User: A tyrosine sits on a strand at the edge of this site, in a DOD-type homing endonuclease domain-containing protein from the Parcubacteria group. How does a nanobody meet it?

Target: MPFSPRANLKIQIPSWIISNKKYIVRYLRGLYEAEGSYSVHKPTYTYKVRFSNSNISMLENVSKLVTKIGFHPHRSKKMIQLSKKNEVLKFLKLIQFRKY

Starting nanobody: QVQLQESGGGLVQAGGSLRLSCAASGTLSSYNTAGWYRQAPGKEREFVATIYSTGNTYYADSVKGRFTISRDNAKNTVYLQMNSLKPEDTAVYYCAVSKEYAIRKESVFPYWGQGTQVTVSS

In silico complex, binder last:
Amino acid sequence: MPFSPRANLKIQIPSWIISNKKYIVRYLRGLYEAEGSYSVHKPTYTYKVRFSNSNISMLENVSKLVTKIGFHPHRSKKMIQLSKKNEVLKFLKLIQFRKY
Amino acid sequence: QVQLQESGGGLVQAGGSLRLSCAASGTLSSYNTAGWYRQAPGKEREFVATIYSTGNTYYADSVKGRFTISRDNAKNTVYLQMNSLKPEDTAVYYCAVSKEYAIRKESVFPYWGQGTQVTVSS
């Protein structure tokens, strides 16, 4: 068992965030600023936005929120990814992860 | 593939300035994010600043307004201008580059320099 409780810490999202898409977007923006990355490379038709975290509860929360606002993330062990071109471009604009 | 070499560190009095350089052995313009991180003794490495190939910049709150990141693709060099230095800025400063875009996700960077020591005395 890890000595630190943070990897398995259950993290609950405040109910007032969940109730409003604007608050969900702001919450996701902060998380993706810290733990997100993206690739856009037209010649190879590469469109990806990723969120990585070692805390399982955080991954579940982010996956649920991204789904709730209309996207279809793929979940793996420590990562969440969007990889459809239209979803990636729409999501990056929505959370303002890139300026243009 | 790319090799990074930092320079410009040293000892400086509080309130002073230093300019760090990070020379890349390859084509810097092919990397979408370049950044500076720092590590003080006994602490985890922490984000300082990133710059995208598009020119967008991002800073840690602790350095915003005092530090300026820039890149010169013609010289394959990333810079960190550090003004109004404080003892808390004492650390080894590392530059890093990535093909991906990220604001402060450290794990996005596969290529790192060896670091340059900055020491700010009171």
């Amino acid at each position: 068992m890890p000595f630190s409780p943070r990897a398995n810490l259950k993290i609950q999202i405040p109910s007032w965030i969940i109730s409003n898409k604007k608050y969900i977007v702001r919450y996701l923006r902060g998380l993706y600023e810290a733990e997100g990355s993206y690739s856009v490379h037209k010649p190879t038709y590469t469109y990806k936005v990723r969120f990585s975290n070692s805390n399982i509860s955080m991954l579940e929360n982010v996956s649920k929120l991204v789904t709730k606002i209309g996207f279809h993330p793929h979940r793996s062990k420590k990562m969440i990814q969007l990889s459809k071109k239209n979803e990636v471009l729409k999501f990056l604009k929505l959370i303002q992860f890139r300026k243009y | 593939q790319v090799q990074l070499q930092e320079s410009g560190g040293g000892l400086v009095q509080a309130g002073g300035s230093l300019r760090l350089s990070c020379a890349a052995s390859g084509t810097l313009s092919s990397y979408n994010t370049a950044g500076w991180y720092r590590q003080a003794p006994g602490k985890e490495r922490e984000f300082v600043a990133t710059i995208y190939s598009t020119g967008n910049t991002y800073y840690a709150d602790s350095v915003k307004g005092r530090f300026t990141i820039s890149r010169d693709n013609a010289k394959n060099t990333v810079y960190l201008q550090m003004n109004s230095l404080k003892p808390e800025d004492t650390a080894v400063y590392y530059c890093a580059v990535s093909k991906e875009y990220a604001i402060r996700k450290e794990s996005v960077f596969p290529y790192w320099g060896q670091g340059t020591q900055v020491t700010v005395s009171s």

Reply: Binder Y101, in CDR3, lies against that tyrosine, target Y38, and their backbones form a hydrogen bond. The rest of CDR3 reaches the neighboring strands, a helix and a loop. Numbering runs sequentially along each chain, without an antibody scheme. All structures are models, and every statement about binding is a prediction drawn from them, not a measurement.

User: What do binder mutations E100M and I103N do?

Reply: In CDR3, E100 hydrogen-bonds to target S37 and forms a salt bridge with R50, while I103 rests on target E33 and F97. The pair is predicted to be severely damaging, leaving no reliable pose. Losing the charge, the hydrophobic contact or both could explain it.

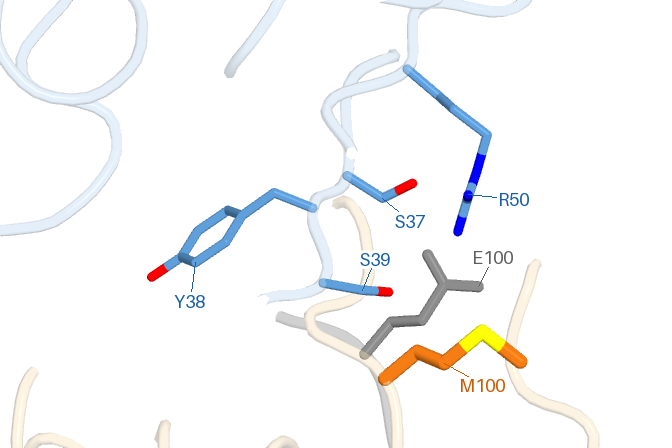
E100M is overlaid on the parent pose near target S37 and R50, with the old side chain gray, the new orange and the target blue. Only one of the repeated predictions is pictured each time, with dashes for its possible hydrogen bonds; the text counts only contacts that most of the models share.

User: And Y52K with I103Q?

Reply: Binder Y52, in CDR2, grazes target Y38 and F97, and I103 also meets F97. Predicted binding is weaker, and the pose is uncertain. Polar replacements probably suit these aromatic neighbors poorly.

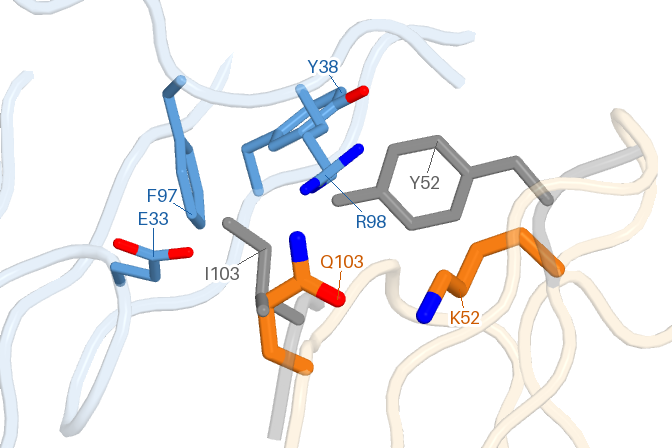
Y52K and I103Q are shown with target E33, Y38 and F97.

User: What about N56L and Y101I?

Reply: N56, in CDR2, has no stable contact, whereas Y101 pairs with target Y38. The modelled interaction gets much weaker, with no dependable placement. Isoleucine keeps a backbone but lacks the flat ring, which may help hold the pairing together.

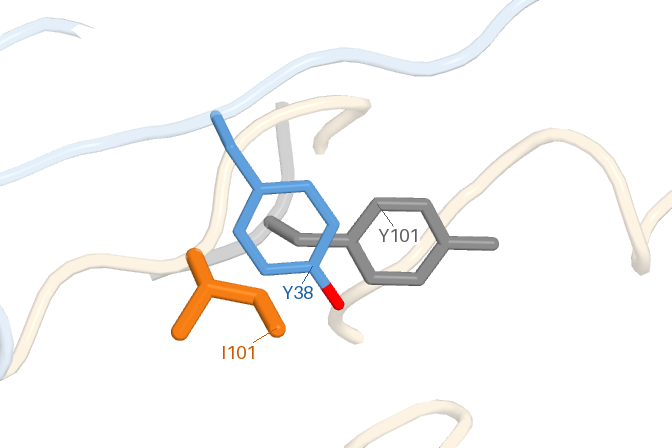
Y101I appears beside target Y38.

User: How do T54I and K105N fare?

Reply: T54, in CDR2, makes no lasting contact. K105, in CDR3, lies on target E35 and G36 and hydrogen-bonds to target S37 and S52. The predicted effect is positive, so both mutations enter the parent sequence, the best design so far.

I54 brushes target R98. N105 sits against target A34 and E35 and hydrogen-bonds to the backbone of E35 and G36. Binder R104 gains a backbone bond with target E33, while binder A102 loses its packing on target S37. A short amide may fit this helix end more closely, though I54 could also contribute.

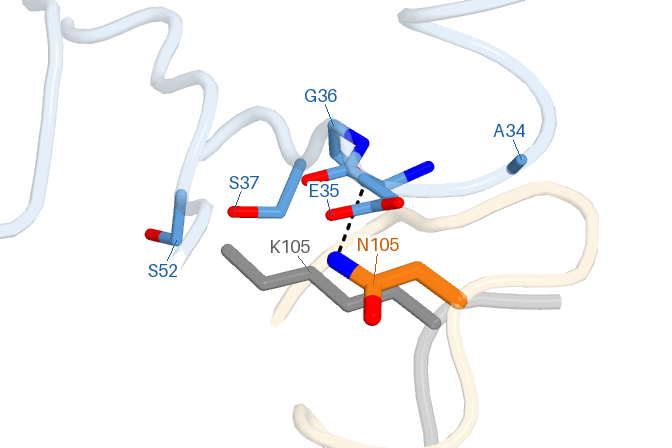
K105N is shown among target A34, E35, G36, S37 and S52.

User: What happens with Y52F and E100D?

Reply: Binder Y52 only skims target F97, and E100 engages target S37 and R50. This design is computed to be favorable and becomes the parent sequence. F52 has no consistent contact, while D100 rests against target S39 and hydrogen-bonds to it. The shorter acid may fit the strand better, although the two mutations cannot be separated.

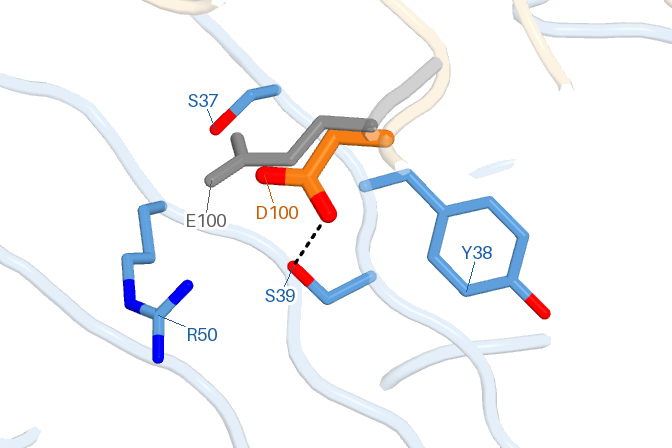
E100D is drawn with target S37, S39 and R50.

User: Suppose Y101M is combined with I103Y?

Reply: Y101 lies on target Y38, and I103 on target E33 and F97. The predicted effect is strongly negative, and no convincing pose emerges. Methionine removes a ring and tyrosine adds a bulky one, so either could spoil the fit.

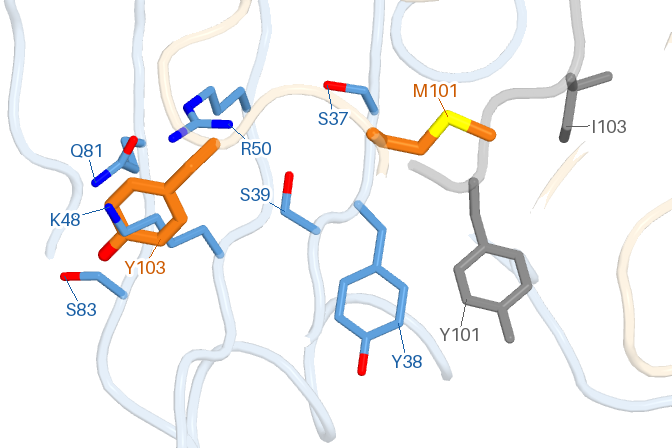
Y101M and I103Y are overlaid on the parent pose near target S37, Y38, S39 and R50.

User: How about Y58W and N105K?

Reply: Y58, in CDR2, has no regular partner, and N105 bonds to the backbone of target E35 and G36. Predicted binding is far weaker. W58 lightly touches target F97 and K99, and K105 forms a salt bridge with E35 but loses the backbone bonds. Those bonds plausibly matter more than the charge pair.

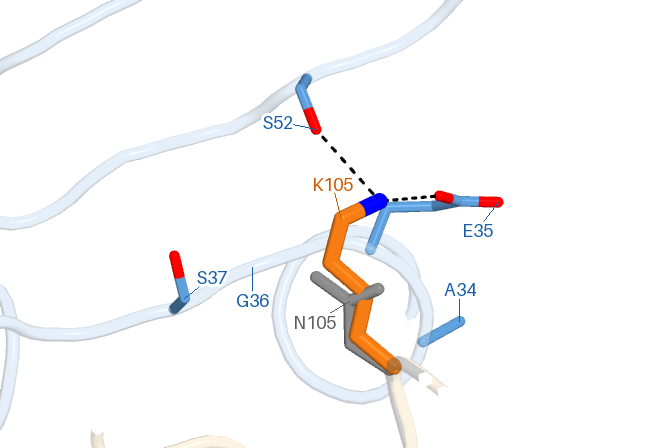
N105K is shown by target E35, G36 and S37.

User: What comes of N56S and D100E?

Reply: N56 now leans on the target's terminal Y100, and binder D100 bonds to target S39. The modelled interaction gets weaker. S56 lies against target K99 and bonds to its backbone, and E100 returns to target S37 and R50. Binder Y58 and A102 also pick up packing on target K99 and S37, respectively. These gains do not explain the decline, though giving up S39 may play a part.

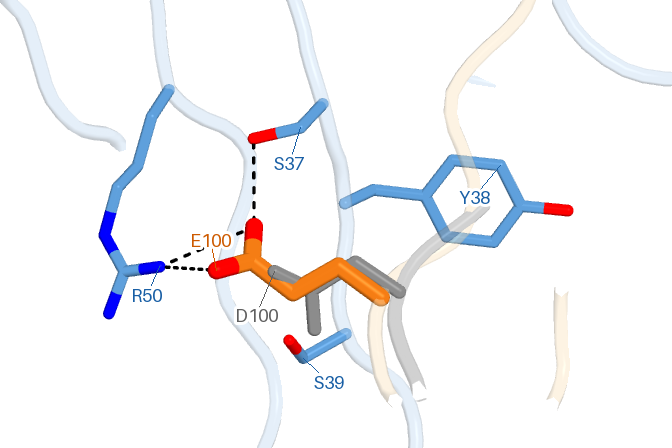
D100E appears with target S37, S39 and R50.

User: And I54V with N56E?

Reply: I54 grazes target R98 and K99, and N56 rests on target Y100. Together they are computed to be highly unfavorable. The pose shifts, neither new residue holds a contact, and binder D100 stops packing on target S39. Even with basic residues nearby in the parent pose, the added acid finds no partner; the cause of the shift is unclear.

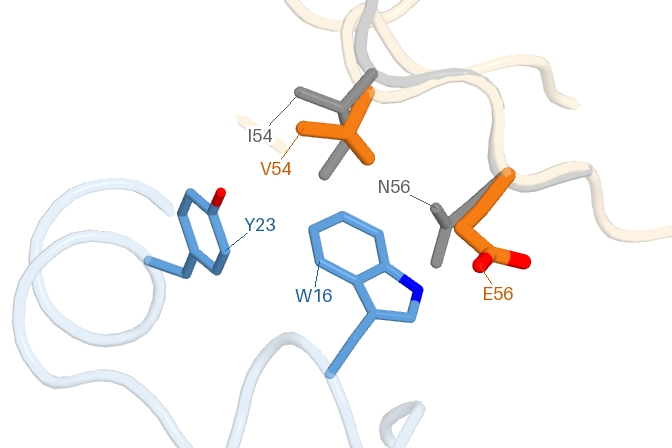
N56E and I54V are shown with the parent laid onto the new pose, alongside target W16 and Y23.

User: What do I54T and N105R do?

Reply: I54 sits lightly against target R98 and K99, while N105 holds the backbone of target E35 and G36. The design is predicted to be damaging. T54 still brushes R98. R105 packs against target E35 and S52, with a salt bridge to the former and a hydrogen bond to the latter's backbone. Like lysine, arginine seems too long to reproduce the asparagine's bonds.

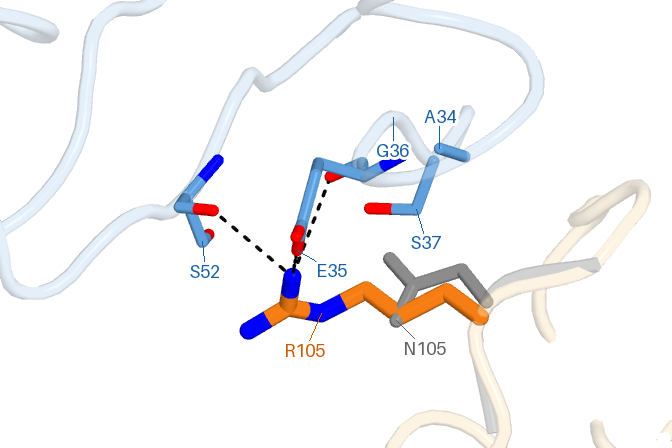
N105R is drawn with target E35, G36 and S52.

User: What if N105R comes with Y101W?

Reply: Y101 pairs with target Y38, and N105 with the backbone of target E35 and G36. Predicted binding is much weaker, and the pose is unresolved. Tryptophan may be too large here, but the accompanying arginine is already suspect.

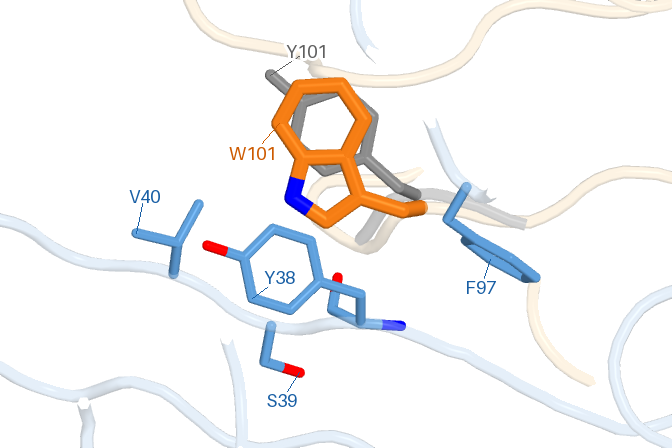
Y101W is overlaid on the parent pose by target Y38, S39, V40 and F97.

User: How do Y58H and D100N compare?

Reply: Y58 lacks a persistent contact, and D100 hydrogen-bonds to target S39. The predicted effect is negative. H58 finds no partner either, and N100 merely skims target Y38 and S39. Asparagine nearly matches aspartate in shape, which suggests that charge matters near target R50.

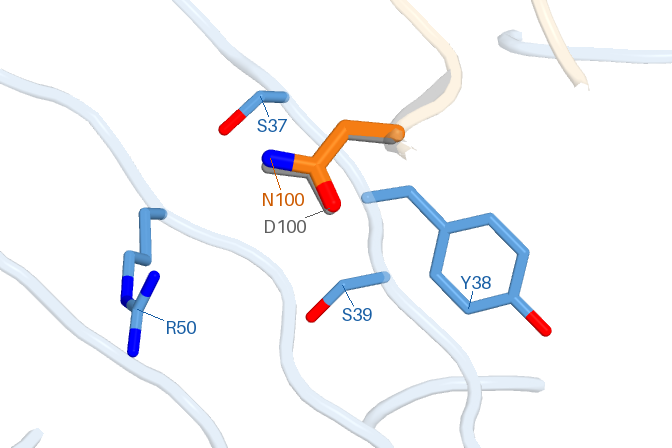
D100N is shown with target Y38, S39 and R50.

User: What about G55N and Y58W?

Reply: Neither G55 nor Y58, both in CDR2, keeps in contact with the target. The pair is predicted to be advantageous and joins the parent sequence.

N55 remains without a partner, but W58 lies on target R98 and K99. Binder F52 now packs on target Y38, N56 bonds to the K99 backbone, and the backbone of binder T57 bonds to K99, although D100 loses its packing on target S39. The broad indole probably suits the long arginine and lysine side chains, while N55 may influence the loop's shape. This also points to N105K as the likelier problem in the earlier tryptophan design.

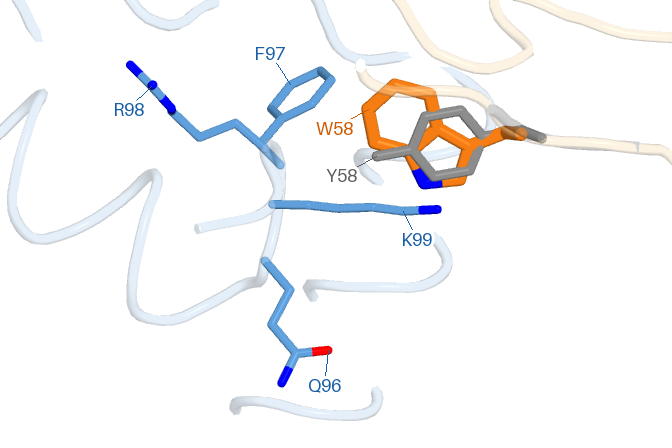
Y58W appears beside target F97, R98 and K99.

User: What follows from W58Q and A102V?

Reply: W58 covers target R98 and K99, and A102, in CDR3, grazes target G36, S37 and F97. The modelled interaction gets far weaker, without a trustworthy pose. Glutamine gives up the broad ring, and valine may crowd a tight spot.

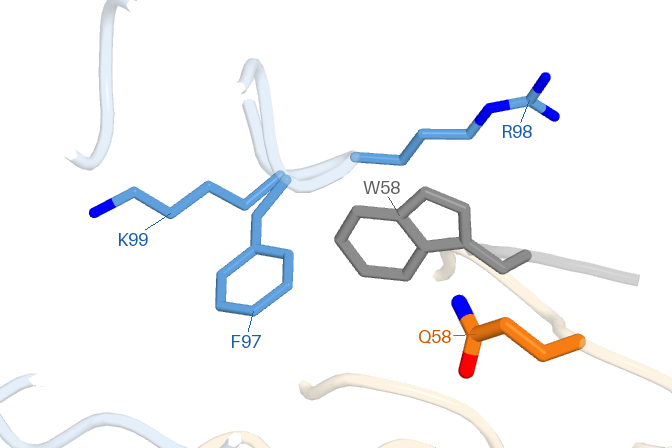
W58Q is drawn with target F97, R98 and K99.

User: And I54Q with N56W?

Reply: I54 rests on target R98, while N56 lies against R98 and K99 and bonds to the K99 backbone. These mutations are computed to be very unfavorable, and the binder has no clear placement. Tryptophan probably cannot replace that compact polar contact, and glutamine offers less hydrophobic surface than isoleucine.

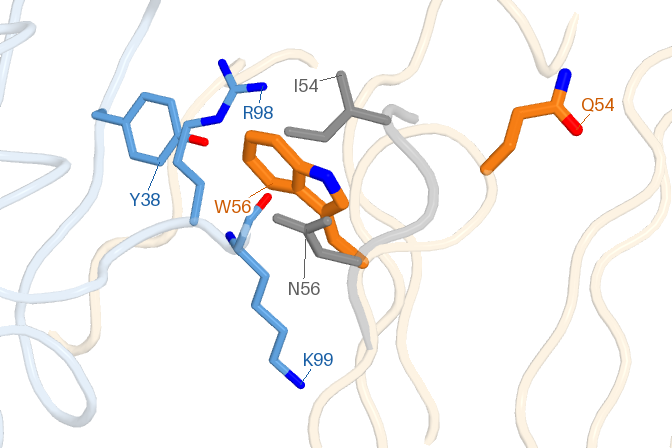
N56W and I54Q are overlaid on the parent pose near target Y38, R98 and K99.

User: How do F52M and V108S turn out?

Reply: F52 sits against target Y38, and V108, in CDR3, just reaches target S37. The predicted effect is sharply negative, with no secure pose. Losing the ring contact is a plausible cause, though valine may also support CDR3's shape.

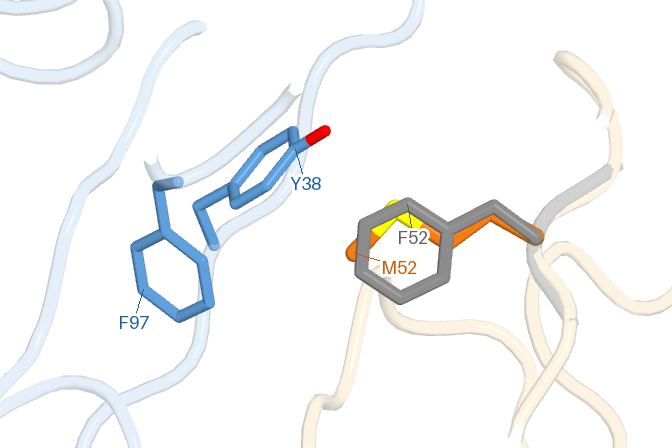
F52M is overlaid on the parent pose beside target Y38 and F97.

User: What about I54V and I103L?

Reply: I54 meets target R98, and I103 meets target E33 and F97. Predicted binding is much weaker, and no pose is reliable. Both mutations are conservative, so length or branching may matter as well as hydrophobicity; which one is responsible stays open.

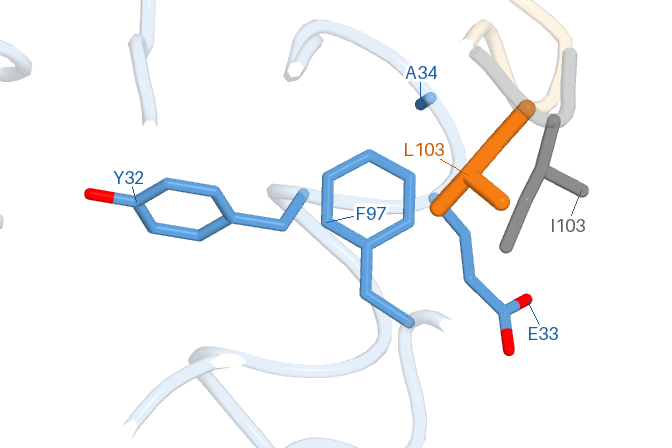
I103L is overlaid on the parent pose among target Y32, E33, A34 and F97.

User: Which design comes out best overall?

Reply: The one carrying Y52F, T54I, G55N, Y58W, E100D and K105N. Its predicted binding is far stronger than the starting nanobody's, and its modelled interface is confident.

Final nanobody: QVQLQESGGGLVQAGGSLRLSCAASGTLSSYNTAGWYRQAPGKEREFVATIFSINNTWYADSVKGRFTISRDNAKNTVYLQMNSLKPEDTAVYYCAVSKDYAIRNESVFPYWGQGTQVTVSS

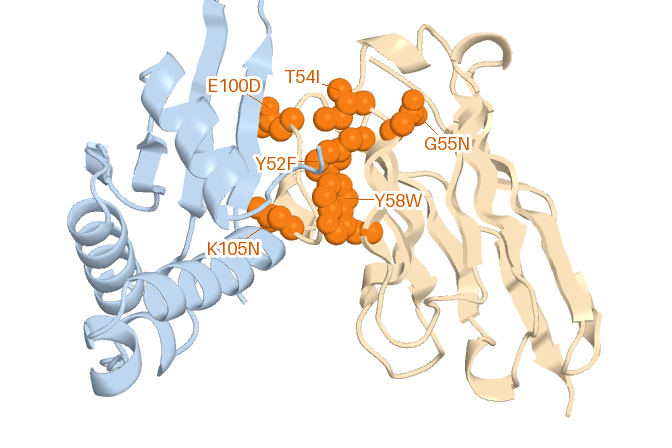
The whole final complex has the target pale blue, the binder pale orange and the side chains that differ from the start as orange spheres.

User: So what does this target want from a binder?

Reply: In CDR3, the predictions favor a short acid, D100, which in the final model bonds to target S39 and forms a salt bridge with R50. They keep Y101 paired with target Y38, and the branched I103 on target E33 and F97. At the helix end, they favor the R104 backbone bonded to target E33 and a small amide, N105, bonded to the backbone of target E35 and G36.

In CDR2, they favor an aromatic F52 against target Y38, a hydrophobic I54 on target R98, and a broad W58 across R98 and K99, with binder N56 and T57 hydrogen-bonding to K99.

Because mutations come in pairs, each preference is an inference. The predictions argue against replacing binder Y101 or I103, neutralizing or lengthening D100, disturbing the CDR2 contacts, and putting a long basic side chain at 105, even when it gains a salt bridge.